Substitutions in a minibinder against a Streptomyces DUF6406 protein

The target is a DUF6406 domain-containing protein from a Streptomyces species.

Target sequence: MAFEEVRVNRGVVARARNGRIGGKGSTKATADRPARVQLALIPKDGDTREVVLGEGDTFELGGDTYQVAEIKHHSTWTVTLRLVQ

Starting binder sequence: GKEYNAMILVRAGDKLYAAVAEAKDDKEKFYKKIIYKALKLIKIAKKKGLKVTSVTVFADEDED

Backbone model:
């Protein structure tokens, strides 16, 4: 359980090494813009933040850096977040 | 057995407070935890002199 990948759905709070990450919402890609996901970042220490991210974007949580690896909208939505060294 | 989880966000002033409610196999207990966590966050915000402007709960609604 390396926490190397964290998967988040709408309404799901995933555990991460240094906090929690909650899924708020997602928007599908259009011809003019890529898909986006809305997350709440809940560190063990510090303030909760809200972010809106697309594939390839990065964020920090408790000193760890994650990258949005994939946003899927098959039947609901799922985002995969990969720990980046 | 079914795991339930939800995120509760309370916005007050320029601050955002968050809590997580979790339960296993007991949906009524899960809902009670959500309410309890929301009230606790509201109380924390009010203790700091902040005006609560929203309370939002995010839970997976695809539960069968």
């Amino acid at each position: 359980m390396a926490f190397e990948e964290v998967r988040v759905n709408r309404g799901v709070v995933a555990r991460a090494r240094n906090g929690r990450i909650g899924g708020k919402g997602s928007t599908k890609a259009t011809a003019d813009r890529p898909a986006r996901v809305q997350l709440a970042l809940i560190p063990k220490d510090g303030d909760t933040r809200e972010v809106v991210l697309g594939e390839g974007d990065t964020f920090e949580l408790g000193g760890d850096t994650y990258q949005v690896a994939e946003i899927k909208h098959h039947s609901t939505w799922t985002v995969t977040l990969r720990l980046v060294q | 057995g079914k795991e339930y989880n939800a995120m509760i966000l309370v916005r007050a002033g320029d601050k955002l407070y968050a809590a997580v409610a979790e339960a296993k196999d007991d949906k009524e207990k899960f809902y009670k935890k959500i309410i309890y966590k929301a009230l606790k966050l509201i109380k924390i915000a009010k203790k700091k002199g902040l005006k609560v402007t929203s309370v939002t709960v995010f839970a997976d609604e695809d539960e069968d």

Every structure and binding outcome here comes from computation, not measurement.

Problem. The starting design is the first reference. Its D60, on the third strand, lightly touches target R10, G11 and V12. What does D60->N do?

Solution. Predicted binding is stronger, and this variant becomes the reference. N60 grazes target N9, R10 and V12. Binder M7 now packs against target K24, binder F58 meets target R10, and binder R11 no longer sits near the like charge of target K24. The gain may come from these shifts more than from the amide's own contacts.

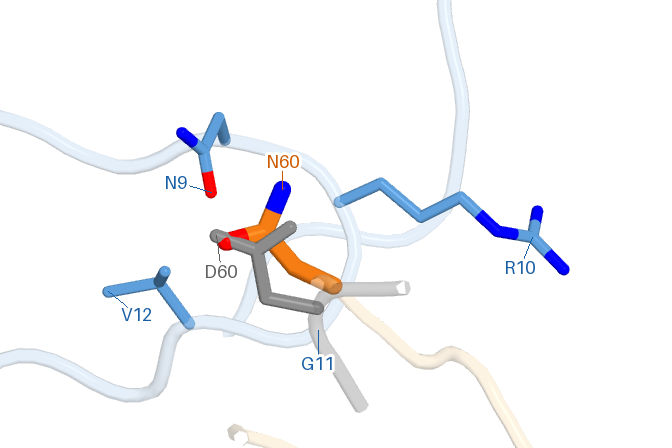
D60->N beside target N9, R10, G11 and V12, with the old side chain gray, the new one orange and target residues blue. Each close-up shows one of several predicted models, with close polar atoms joined by dashes; only those that persist from model to model count as bonds in the text.

Problem. Binder N60 only skims target N9, R10 and V12. How does N60->S fare?

Solution. It is predicted to weaken binding, so N60 stays. Serine brushes target R10, G11 and V12. Binder A18 gains target T48, but the new contacts of binder M7 and F58 disappear. Since serine is also uncharged, removing the aspartate's charge is probably not the whole benefit of asparagine.

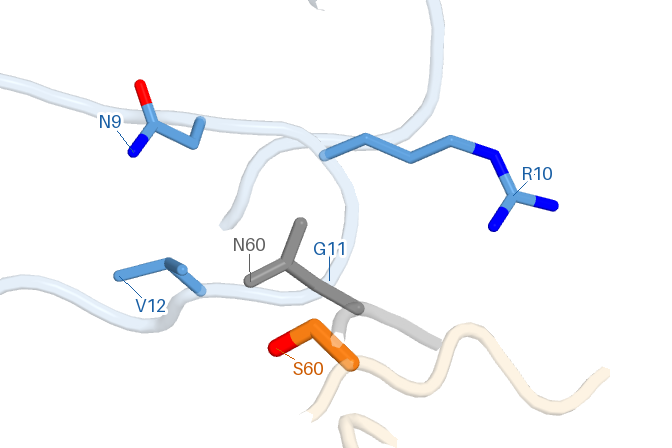
N60->S with target N9, R10, G11 and V12.

Problem. Binder F58, on the third strand, lies against target R10 and K24. What follows from F58->L?

Solution. Predicted binding is weaker, and F58 is kept. The model cannot place this variant reliably. In this reference, the ring's broad surface may help hold the long arginine and lysine side chains.

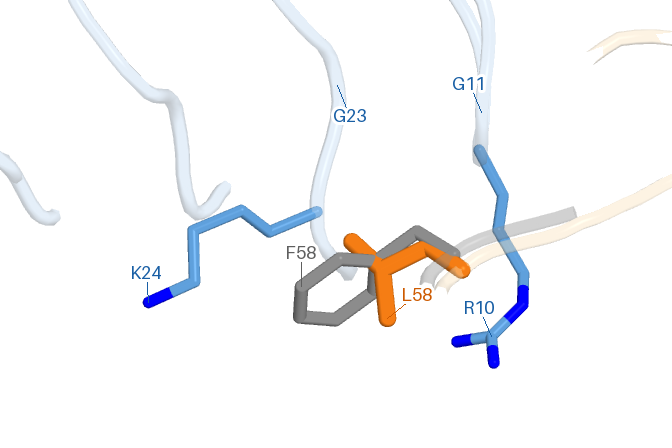
F58->L laid onto the reference pose, with target R10, G11, G23 and K24.

Problem. Binder V57, also on the third strand, hardly reaches target R10. What is the effect of V57->I?

Solution. It is expected to reduce affinity and is dropped. Isoleucine makes no consistent target contact. Binder A18 and V20 gain target T48 and R20, respectively, but binder M7 loses target K24, binder F58 loses target R10, and binder R11 again approaches target K24. The extra bulk may act indirectly, by shifting how the binder sits.

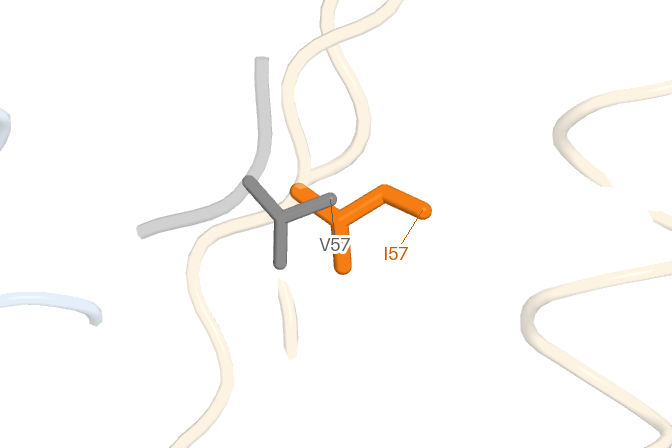
V57->I, with no target residue close enough to draw.

Problem. Binder F58 still rests on target R10 and K24. How does F58->Q compare?

Solution. The variant is less likely to bind, by the model, and is set aside. No dependable pose emerges. A polar amide is probably a poor partner for the hydrocarbon stems of those target side chains.

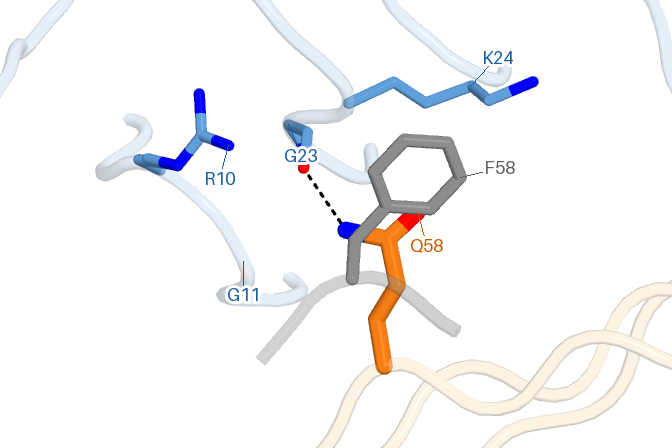
F58->Q with target R10, G11, G23 and K24.

Problem. Binder A59, on the third strand, has marginal contact with target R10 and G11. What does A59->I do?

Solution. It is predicted to be beneficial and joins the reference. I59 touches the same residues just as lightly, while binder N60 now packs against target V12. The contacts at position 59 do not explain the gain, though a beta-branched residue may steady the strand.

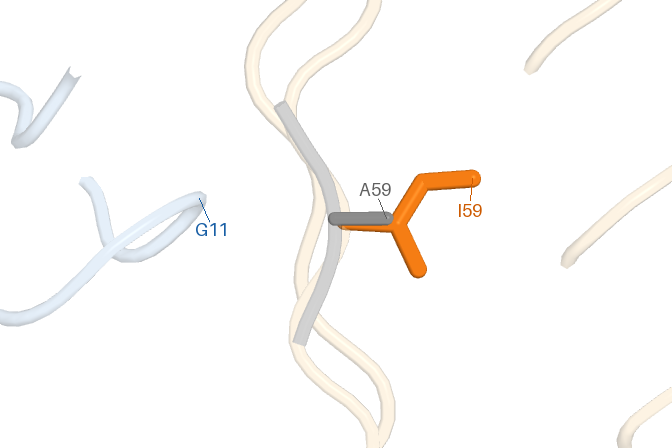
A59->I with target G11.

Problem. Binder A6, on the first strand, shares a backbone-to-backbone hydrogen bond with target G11. What happens with A6->Q?

Solution. Predicted binding is much weaker, so alanine stays. Q6 only grazes target G11, which instead bonds to the backbone of binder M7 and contacts binder F58. The longer side chain may disturb the pairing between binder and target strands.

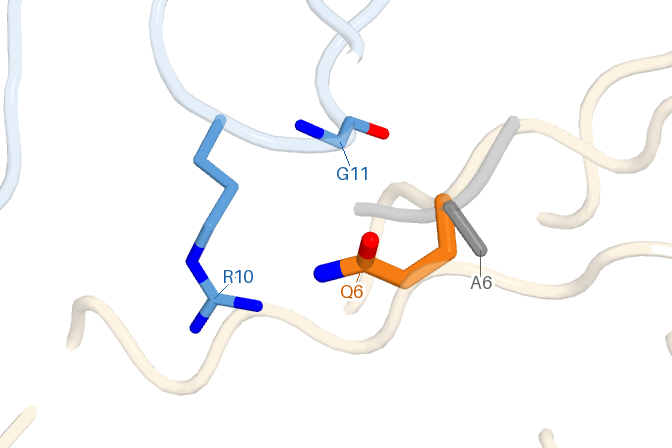
A6->Q with target R10 and G11.

Problem. From the first strand, binder M7 reaches target V13, G22, K24 and A40. How does M7->F fare?

Solution. It is predicted to be strongly deleterious and is discarded. The model finds no trustworthy pose. A rigid ring may not fit the surface that flexible methionine follows.

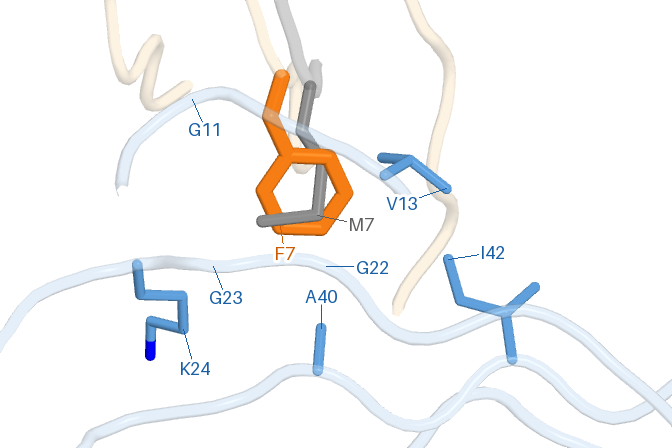
M7->F with target residues including V13, G22, K24 and A40.

Problem. Binder L9, further along the first strand, leans on target K24. What is the effect of L9->Y?

Solution. The variant is far less likely to bind, by the model, and leucine is retained. With no reliable pose, there are no new contacts to examine. Tyrosine may simply be too large for the space beside the lysine.

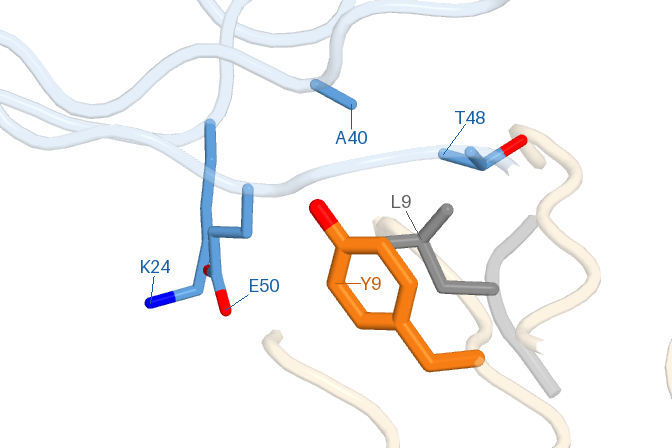
L9->Y with target K24, A40, T48 and E50.

Problem. Binder M7 spans target V13, G22, K24 and A40. What does M7->S do?

Solution. It is expected to reduce affinity sharply, and M7 remains. Placement is again uncertain. Serine is probably too short and polar to cover the patch, so the two substitutions at this position suggest a need for both nonpolar reach and flexibility.

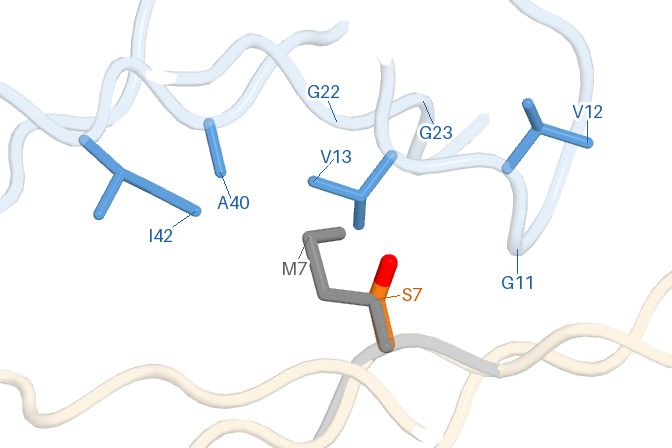
M7->S laid onto the reference pose, with target residues including V13, G22 and A40.

Problem. Binder L16, on the second strand, sits against target T48 and E50. What follows from L16->F?

Solution. Predicted binding is far weaker, leaving the reference unchanged. The model does not settle on a bound arrangement. Both residues are nonpolar, so the ring's size or flat shape is the likelier cause.

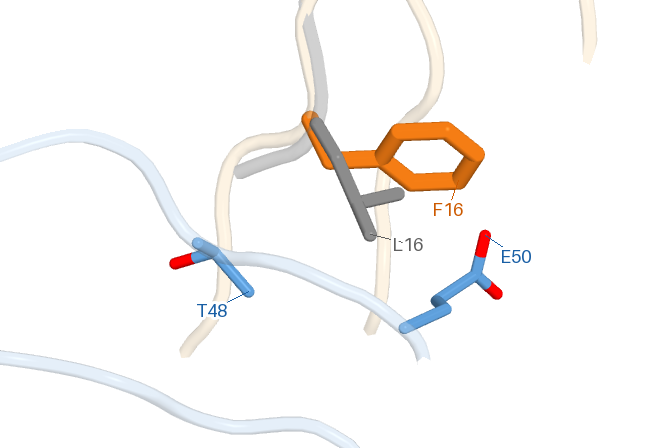
L16->F laid onto the reference pose, with target T48 and E50.

Problem. Binder F58 contacts target R10 and K24. How does F58->H compare?

Solution. It is predicted to weaken binding greatly and is not kept. The variant cannot be placed with confidence. Histidine offers a smaller, more polar ring, which suggests that aromatic character alone is not enough here.

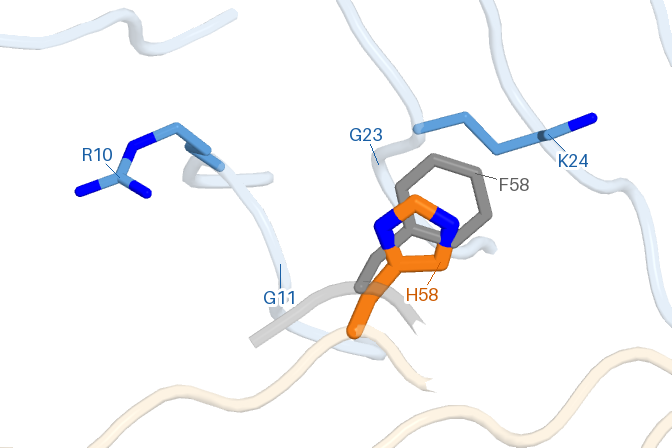
F58->H with target R10, G11, G23 and K24.

Problem. The reference now includes I59, and its F58 still lies on target R10 and K24. What does F58->Q do in this setting?

Solution. This time it is predicted to be strongly deleterious, and phenylalanine stays. Once more there is no dependable pose. Together with the histidine result, this points to a preference for a nonpolar side chain.

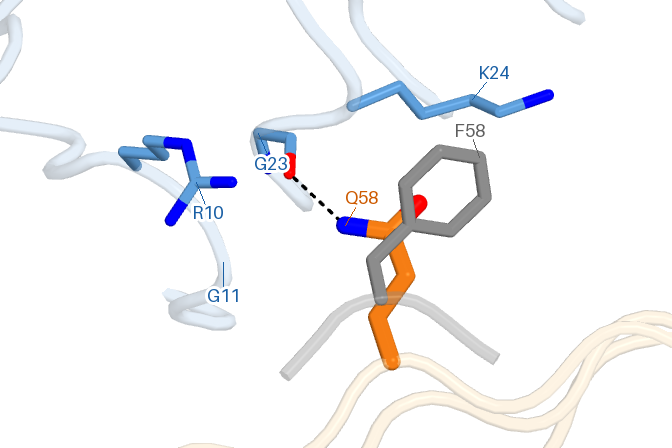
F58->Q with target R10, G11, G23 and K24.

Problem. Binder V20, on the second strand, rests against target V13. What happens with V20->N?

Solution. It is expected to enhance affinity, and the variant becomes the reference. Binder N20 keeps the contact with target V13 and adds a hydrogen bond to target R20. Binder M7 also gains packing and a backbone-to-backbone hydrogen bond with target G11. Asparagine probably suits a spot where a nonpolar surface meets a charged side chain, and closer strand pairing may contribute too.

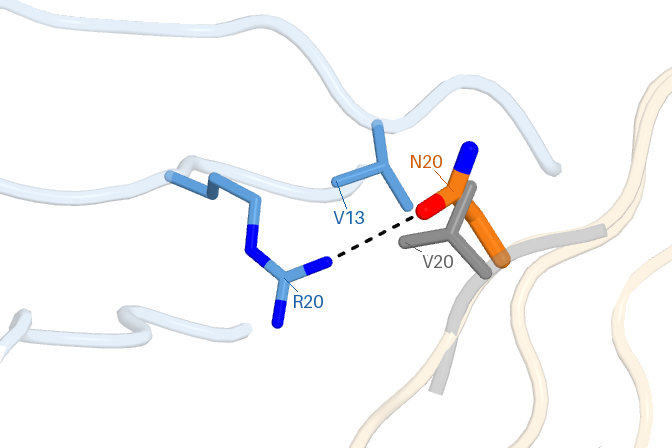
V20->N with target V13 and R20.

Problem. With I59 and N20 both in the reference, binder F58 continues to touch target R10 and K24. How does F58->L fare here?

Solution. It is predicted to be about neutral, and the reference keeps F58. Leucine packs against the same two target residues. Since this substitution was unfavorable earlier, the intervening changes may have steadied the interface enough for a smaller nonpolar residue to serve.

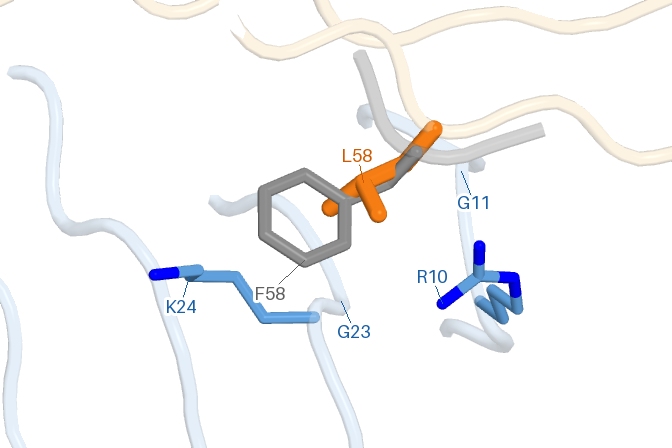
F58->L with target R10, G11, G23 and K24.

Problem. Binder L9 lies alongside target K24. What does L9->F do?

Solution. Predicted binding is much weaker, so L9 stays. No reliable pose is found. Phenylalanine lacks tyrosine's hydroxyl yet also fares badly, so the bulky ring is probably the obstacle in both variants.

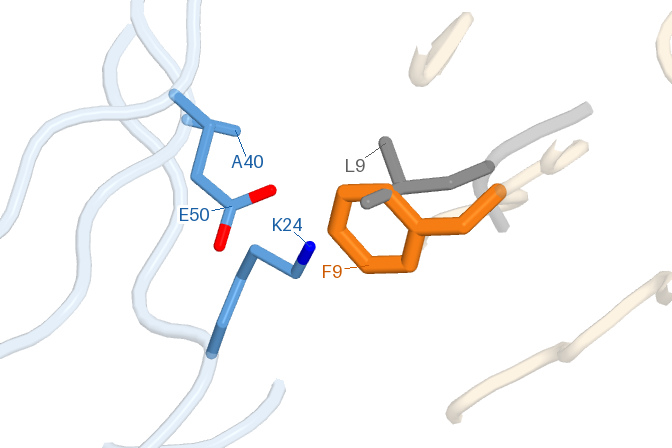
L9->F with target K24, A40 and E50.

The best design overall carries V20->N/A59->I/D60->N. Its predicted binding is much stronger than that of the starting design, although the model is only moderately confident of the interface.

Final binder sequence: GKEYNAMILVRAGDKLYAANAEAKDDKEKFYKKIIYKALKLIKIAKKKGLKVTSVTVFINEDED

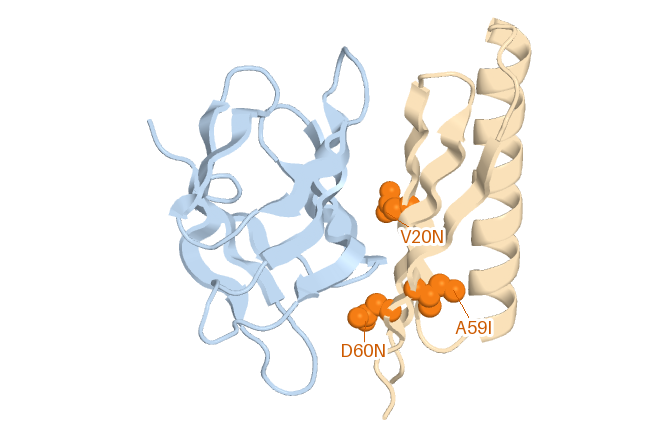
The whole final complex, with the target pale blue, the binder pale orange and the side chains that differ from the start as orange spheres.

Against this target, the predictions favor a binder whose first strand pairs with target G11 through the backbones of A6 and M7. They favor small alanine at binder position 6, flexible methionine at 7 to cover target V13, G22, K24 and A40, and leucine at 9 against target K24. On the second strand, binder L16 fits against target T48 and E50, while binder N20 both touches target V13 and hydrogen bonds to target R20. The modelled interface also has salt bridges from binder R11 to target E50 and from binder K15 to target D47, with binder N5 on target V12 and binder A18 on target I42, though none of these four positions was varied.

On the binder's third strand, the predictions favor valine over isoleucine at 57, isoleucine over alanine at 59, and asparagine at 60, which in the final design hydrogen bonds to the backbone of target R10. Position 58 does best with a nonpolar side chain against target R10 and K24: phenylalanine throughout, with leucine matching it only in the final setting. The substitutions to avoid, by the model, are aromatic rings at binder positions 7, 9 and 16, glutamine at 6, serine at 7 or 60, and polar residues at 58.